Researcher: The target is an ankyrin repeat family protein from Prunus, possibly a single domain of it: MDHSADQTENAVDQEAATDNTVLTRGMDLDVFDAAKEGKTDVLKRRHHLHQILTPTKNTVLHIYIAFASTPNYVEPEKEALRPPSIVKEILQMWPALLSQKNESGETALHIAARHGRADIVELLIKTAKAGRPQDLENGPTSSIAAWQMLIRETNNEKDTALHFAVRFNHFRVVEILTREDPDFSYSANDAGETPLYLAAERKYGVLFL

The starting design is a 69-residue minibinder: MSPVERALSGLDPETRRYARRAMGPNPDRPLALRRAIVAVIDFAPDKEPRRRAVAELEELLREAEEAER

Structure prediction before any mutation:
């Protein structure tokens, strides 16, 4: 008896949701709010949350990092409420979010780099270095490590996170990315810009020499 | 139409929805405007409407920050 019959039964669902929820074409505002505020106790109660996207394919991780990067007047006192700890908790629940791209081709690392959140950049790379659980057993000795793939990932305009860090003048993020992957030769994006070219325009060139 | 709603008016409906939710009930406060700017920068799909909305929201933010002084 073939157990693959279940897959043929659910092949019909290629529209939006067949579950007839309020999230037929996008992320429910309650989910958006929970992601924005980092309310992981609320988020963990939702099944398949990693598949709930904004219309531009942003995940709860994209949303949290974007809003956690908003300047605040008061920082949380508890370490468990700091943005890197909340990012870690989200990734523990849904590890695939680490590499998932939105419609612009951006990963969580791109968003953290654009906003200069060095603390989140460090956590994302640390998470990628620790990410050899059984759900990633397809090639433990591949030629490119998972964390190198994360750093080297490009968006739809061929920007890496390093392109963003240099473009937006985030020295700490530039230092982290170049330290973590010093041998990578970064390519030009679609505008013909390498991170080194951008750094020369912004007097960052010494960091690459 | 309020200055904030005018600033958002050229954006797609979904981005406007997320920006309004991020701002909350008091859109004249600097934190609310910063959250709207984040929503537009990170979630708006089209470059030109995004750029225009950010510029207008940044002007409103400047005005709100001056008013608090």
């Amino acid at each position: 008896m073939d157990h693959s019959a279940d897959q043929t039964e659910n092949a019909v669902d290629q529209e939006a949701a067949t579950d007839n929820t309020v999230l037929t074409r996008g992320m429910d505002l309650d989910v958006f709010d929970a992601a924005k505020e980092g309310k992981t106790d609320v988020l963990k109660r939702r099944h398949h949350l990693h598949q709930i996207l904004t219309p531009t394919k942003n995940t709860v991780l994209h949303i949290y990092i974007a809003f956690a990067s908003t300047p605040n007047y008061v920082e949380p006192e508890k370490e468990a409420l700091r943005p890197p700890s909340i990012v870690k908790e989200i990734l523990q629940m849904w590890p695939a979010l680490l590499s998932q791209k939105n419609e612009s081709g951006e990963t969580a690392l791109h968003i953290a780099a654009r906003h200069g959140r060095a603390d989140i950049v460090e956590l994302l790379i640390k998470t990628a270095k620790a990410g050899r659980p059984q759900d990633l057993e397809n090639g433990p000795t591949s030629s490119i490590a998972a964390w190198q793939m994360l750093i080297r990932e490009t968006n739809n305009e061929k920007d890496t996170a390093l392109h963003f860090a240099v473009r937006f003048n985030h020295f700490r993020v530039v230092e982290i990315l170049t330290r973590e992957d010093p041998d990578f030769s970064y390519s030009a994006n679609d505008a013909g810009e390498t991170p080194l070219y951008l750094a020369a325009e912004r007097k960052y060139g010494v960091l690459f020499l | 139409m309020s200055p904030v709603e005018r600033a958002l008016s050229g954006l797609d409906p979904e981005t406007r929805r997320y920006a309004r939710r991020a701002m909350g009930p008091n859109p004249d406060r600097p934190l609310a405007l910063r959250r709207a700017i984040v929503a537009v920068i990170d979630f708006a799909p089209d470059k030109e409407p995004r750029r225009r909305a950010v510029a207008e929201l940044e002007e409103l933010l400047r005005e709100a920050e001056e008013a608090e002084r």

Where does it sit?

Modeller: Its second and third helices cover a hydrophobic patch formed by the target's Leu29, Phe32, Ile63, Ala66 and Phe67. On either side, binder Arg21 forms a salt bridge with target Asp33, and binder Asp42 with target Arg114. All structures and binding changes here come from prediction, not measurement.

Researcher: What happens when the binder's arginine 21 goes to phenylalanine, leucine 31 to arginine and arginine 34 to lysine?

Modeller: The design ranks lower than the start and has no reliable pose. Phenylalanine cannot keep the salt bridge to target Asp33, a plausible cause, though the two peripheral mutations may contribute.

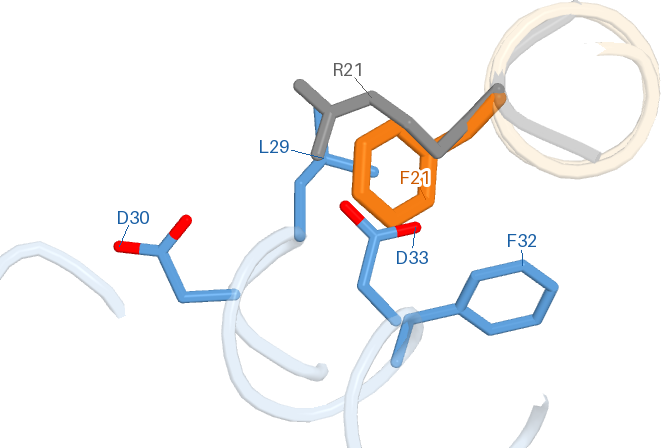
Arginine 21 to phenylalanine, overlaid on the starting pose near target Phe32 and Asp33, with the old side chain gray, the new orange and the target blue. Dashes in these pictures mark polar contacts in a single prediction; only those that persist from model to model count as bonds in the text.

Researcher: And glutamate 14 to leucine, with isoleucine 41 to aspartate?

Modeller: That is a large predicted gain, and it becomes the parent, the design that further mutations build on. In helix 2, Leu14 rests on target Pro55 as glutamate did, and a nonpolar side chain may suit that ring better. Asp41, in helix 3, makes no lasting contact, so the contacts explain little of the gain.

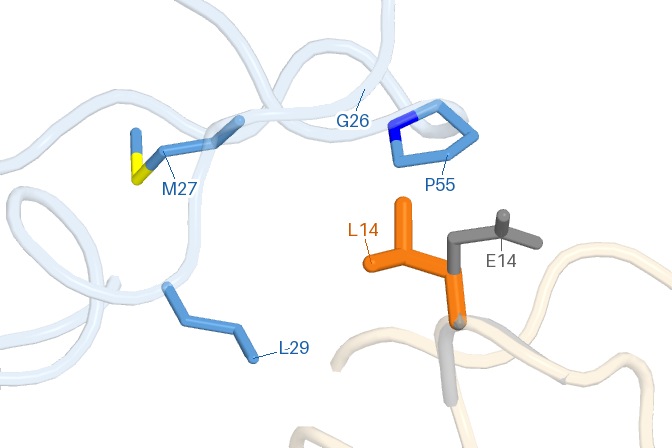
Glutamate 14 to leucine near target Pro55, with the old binder overlaid on the new pose.

Researcher: What about glutamate 5 to asparagine, valine 38 to glycine and phenylalanine 43 to arginine?

Modeller: It comes out far behind in the prediction, its placement uncertain. The parent's Val38 and Phe43 both cover target Ala66 and Phe67. Glycine removes a side chain and arginine brings charge to that patch, so either could be responsible.

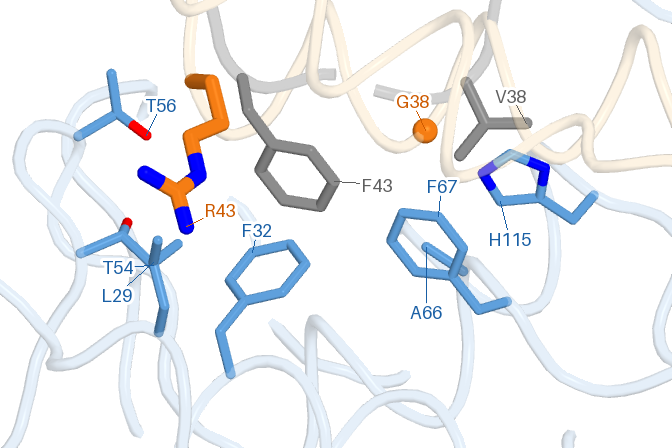
Phenylalanine 43 to arginine and valine 38 to glycine, with target Phe32, Ala66 and Phe67.

Researcher: Leucine 14 to glutamate, arginine 17 to glutamate and tyrosine 18 to phenylalanine?

Modeller: A large predicted loss, without a dependable pose. The parent's Tyr18 lies against target Leu29, Phe32 and Thr54 and hydrogen-bonds to the Met27 backbone. Phenylalanine lacks the hydroxyl, but helix 2 also becomes much more acidic, and the effects cannot be separated.

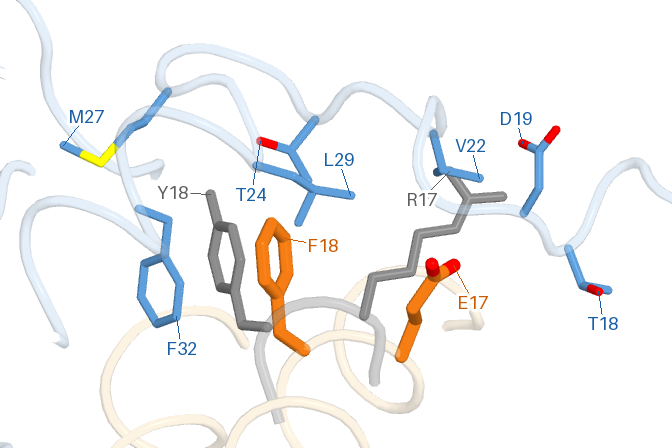
Tyrosine 18 to phenylalanine and arginine 17 to glutamate, near target Met27, Leu29 and Phe32.

Researcher: How do arginine 17 to tyrosine and aspartate 42 to histidine fare?

Modeller: They rank far lower. Tyr17 still touches target Leu29. His42 keeps the hydrogen bond to target His115 and reaches Ile111, while binder Asp41 takes over the salt bridge to target Arg114. Binder Tyr18 and Phe43 lose their hydrogen bonds to the target, which may account for some of the drop.

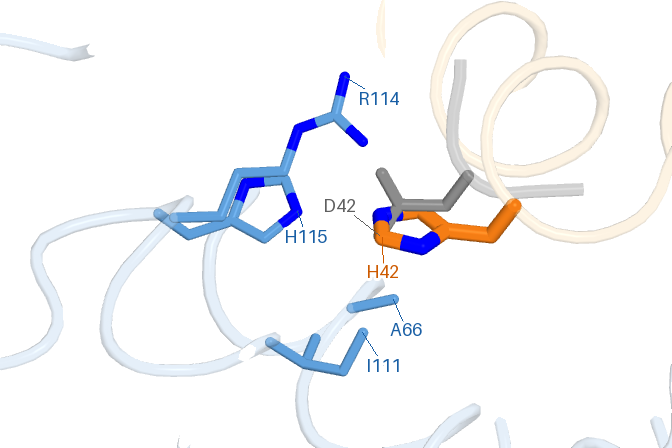
Aspartate 42 to histidine beside target Ile111, Arg114 and His115.

Researcher: And aspartate 42 to glutamate, with arginine 50 to phenylalanine?

Modeller: That design is far inferior by the score. Glu42 retains the bonds to target Arg114 and His115, and position 50 stays off the interface in helix 4. The contacts offer no clear reason.

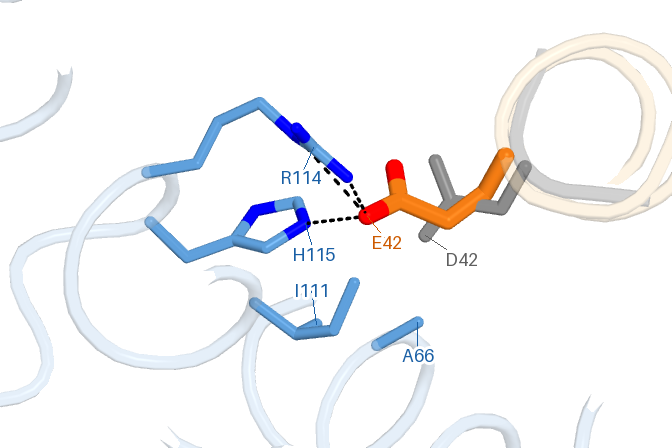
Aspartate 42 to glutamate beside target Arg114 and His115.

Researcher: What of tyrosine 18 to isoleucine and alanine 22 to tryptophan?

Modeller: It falls far behind in the prediction, with no convincing pose. Isoleucine gives up Tyr18's ring and hydroxyl, while tryptophan might be too bulky where Ala22 meets target Phe67.

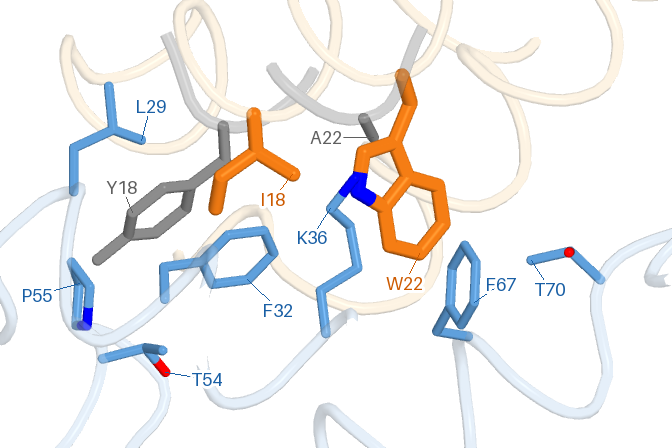
Tyrosine 18 to isoleucine and alanine 22 to tryptophan, near target Phe32 and Phe67.

Researcher: Arginine 17 to glutamate, with aspartate 42 to leucine?

Modeller: A predicted loss. Glu17 stays against target Leu29. Leu42 contacts target Asn58 and Ile63 but gives up the bonds to Arg114 and His115, suggesting that this position benefits from a polar group.

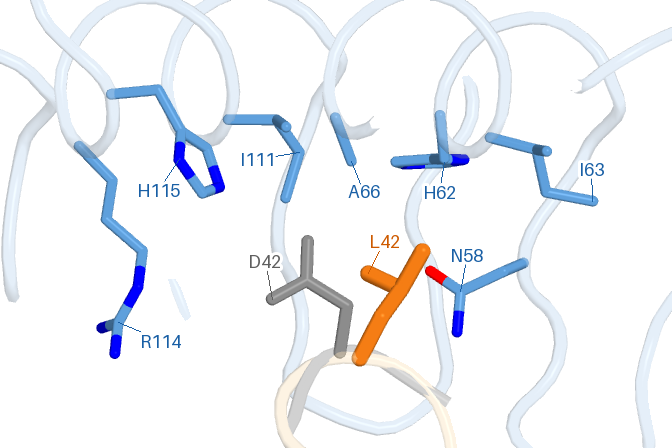
Aspartate 42 to leucine among target Asn58, Ile63, Arg114 and His115.

Researcher: How about arginine 21 to serine and phenylalanine 43 to tyrosine?

Modeller: The design ranks much lower and cannot be placed with confidence. Serine cannot form the salt bridge to target Asp33, and tyrosine adds a hydroxyl where Phe43 nestles against target Phe32 and Ile63. Either may hurt.

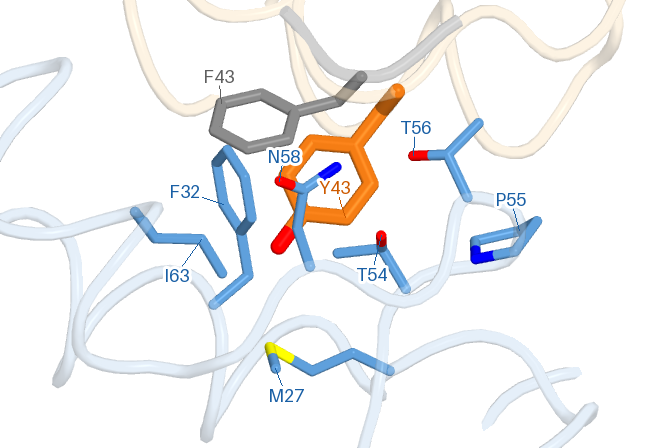
Phenylalanine 43 to tyrosine, overlaid on the parent's pose near target Phe32, Asn58 and Ile63.

Researcher: Glutamate 5 to leucine, with arginine 17 to tyrosine?

Modeller: Another large predicted loss, and the pose is unresolved. Glu5, in helix 1, has no stable contact, while Arg17 leans on target Leu29. Both Tyr17 designs fare poorly, which casts suspicion on it without isolating it.

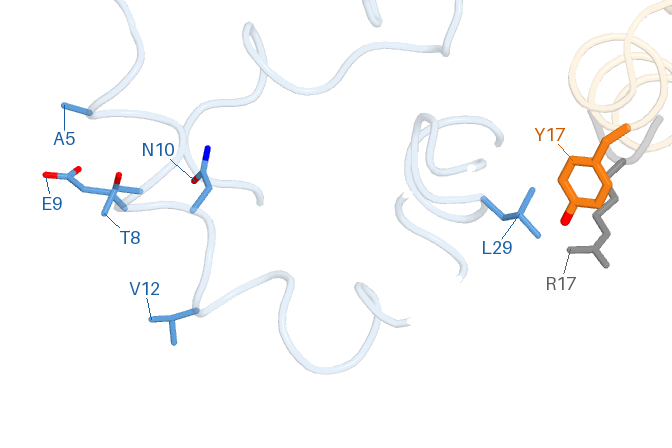
Arginine 17 to tyrosine near target Glu9 and Leu29.

Researcher: What about methionine 1 to glutamate and arginine 21 to phenylalanine?

Modeller: It is much inferior by the score. Phe21 touches target Asp33 but loses the salt bridge and the packing on Leu29. Position 1 lies off the interface, so losing the arginine is the likelier cause.

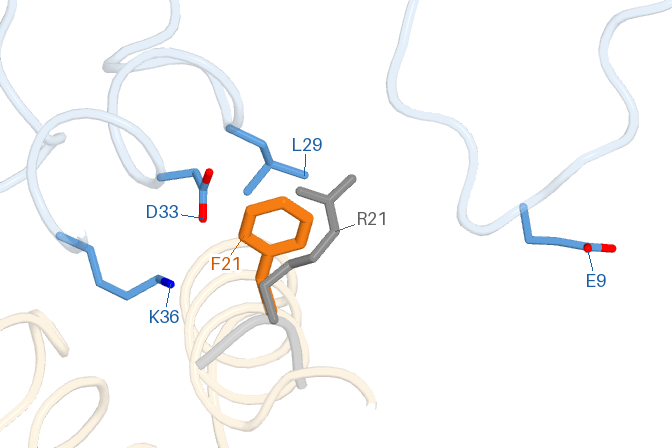
Arginine 21 to phenylalanine beside target Leu29 and Asp33.

Researcher: And valine 38 to isoleucine, aspartate 42 to tyrosine and glutamate 58 to arginine?

Modeller: This comes out ahead in the prediction and is the new parent. Ile38 extends to target Thr70. Tyr42 packs against target Ala66 and Ile111, hydrogen-bonds to His115, and makes backbone hydrogen bonds with Thr56 and Asn58. Binder Asp41 now pairs with target Arg114, while binder Arg58 stays clear. Fuller packing with polar bonds preserved may help, but His42 made similar contacts, so tyrosine alone cannot be credited.

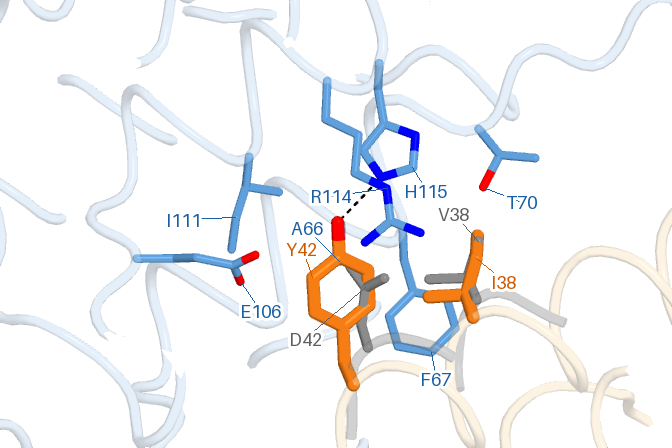
Aspartate 42 to tyrosine and valine 38 to isoleucine, with target Ala66, Thr70, Ile111 and His115.

Researcher: Leucine 14 to valine, arginine 21 to glutamine and leucine 31 to lysine?

Modeller: They rank lower than the new parent. Val14 still meets target Pro55, and position 31 remains marginal. Gln21 keeps the packing on target Leu29 and Phe32 but replaces the Asp33 salt bridge with a neutral hydrogen bond, again suggesting that the charge matters.

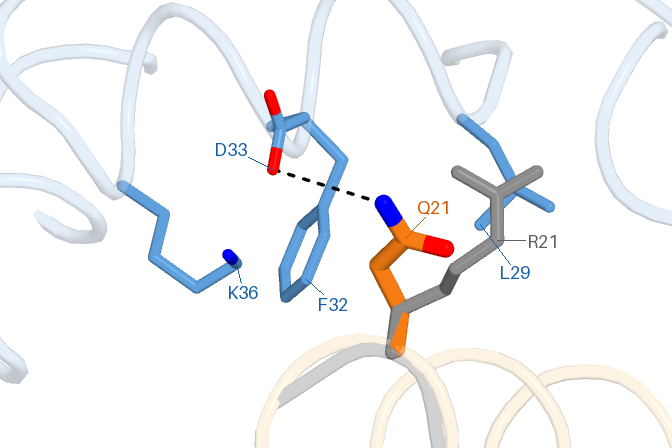
Arginine 21 to glutamine near target Phe32 and Asp33, with the old binder overlaid on the new pose.

Researcher: What do arginine 35 to phenylalanine and glutamate 68 to aspartate do?

Modeller: They bring a large predicted loss and no trustworthy pose. Arg35, in helix 3, lies on target Phe67 near the like-charged Arg82, and Glu68 only grazes the target. Removing that repulsion might seem helpful, so the contacts leave the result unexplained.

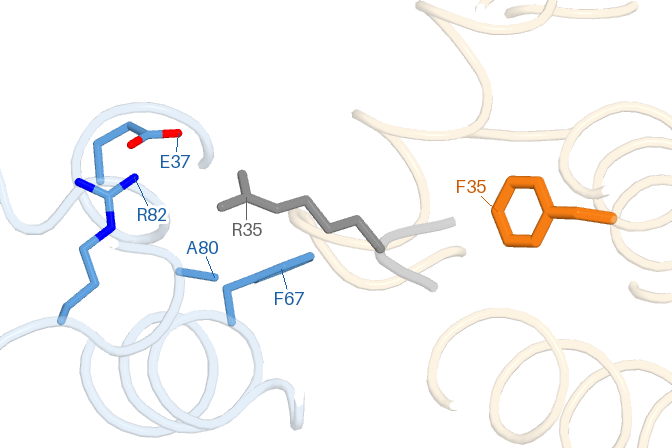
Arginine 35 to phenylalanine, overlaid on the parent's pose near target Phe67 and Arg82.

Researcher: Leucine 14 to phenylalanine, with aspartate 41 to asparagine?

Modeller: The design ranks far lower. Phe14 adds contacts with target Arg25 and Gly26, but neutral Asn41 loses the salt bridge to target Arg114. With tyrosine at 42, Asp41 supplies that pairing, so its removal may outweigh the added packing.

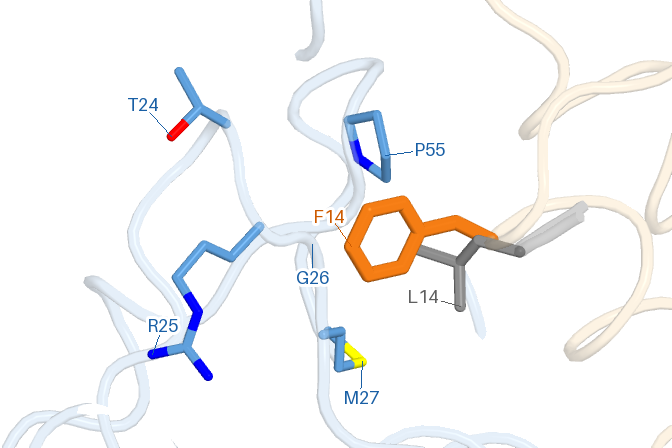
Leucine 14 to phenylalanine near target Arg25, Gly26 and Pro55.

Researcher: And alanine 22 to phenylalanine, with leucine 31 to valine?

Modeller: It is superior by the score, and both mutations are kept. Ala22 touched only target Phe67, whereas Phe22 also reaches Phe32, Lys36, Ile63 and Ala66. Binder Ile38 and Phe43 cede their contacts with target Phe67, and binder Arg35 gains a hydrogen bond to target Thr70. Val31 is off the interface, so the ring filling the hydrophobic patch is the likelier contributor.

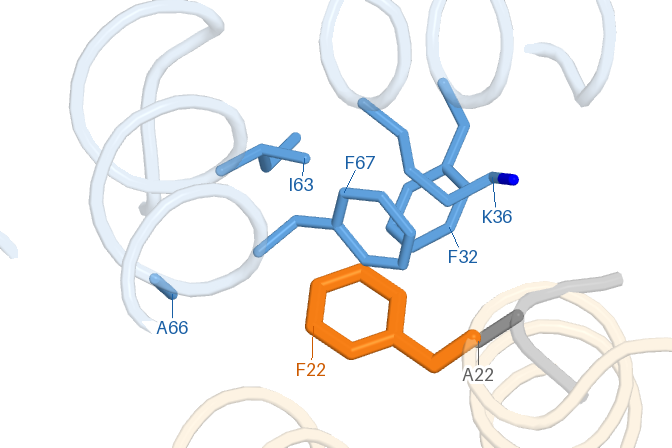
Alanine 22 to phenylalanine among target Phe32, Lys36, Ile63, Ala66 and Phe67.

Researcher: Which design is best overall?

Modeller: That last one, which ranks far above the start and has a confidently predicted interface. It carries Leu14, Phe22, Val31, Ile38, Asp41, Tyr42 and Arg58: MSPVERALSGLDPLTRRYARRFMGPNPDRPVALRRAIIAVDYFAPDKEPRRRAVAELRELLREAEEAER

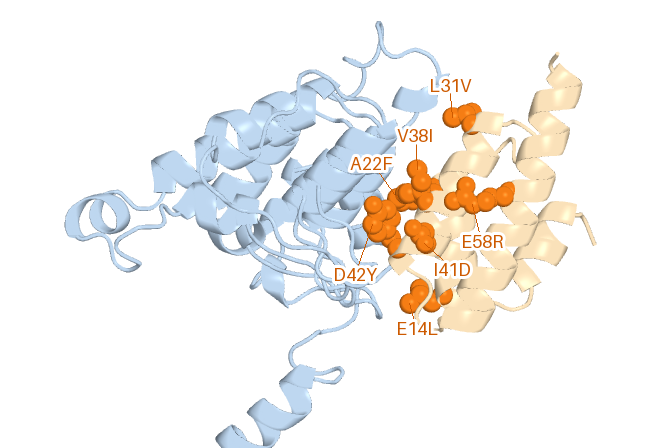
The final complex, with the target pale blue, the binder pale orange and side chains that differ from the start as orange spheres.

Researcher: What does this target want from a binder?

Modeller: The predictions favor a hydrophobic center: binder Tyr18, Phe22, Ile38 and Phe43 covering target Leu29, Phe32, Ile63, Ala66 and Phe67, with binder Leu14 on target Pro55. Around it, they favor arginine at 21 for target Asp33, an acid at 41 for target Arg114, and tyrosine at 42 to combine packing with a hydrogen bond to target His115. Binder Arg17 and Arg35 appear worth keeping too.

They disfavor removing those salt bridges, putting charge or glycine in the center, and assuming that an extra aromatic ring always helps. Since every design combines mutations, each single-position preference remains an inference.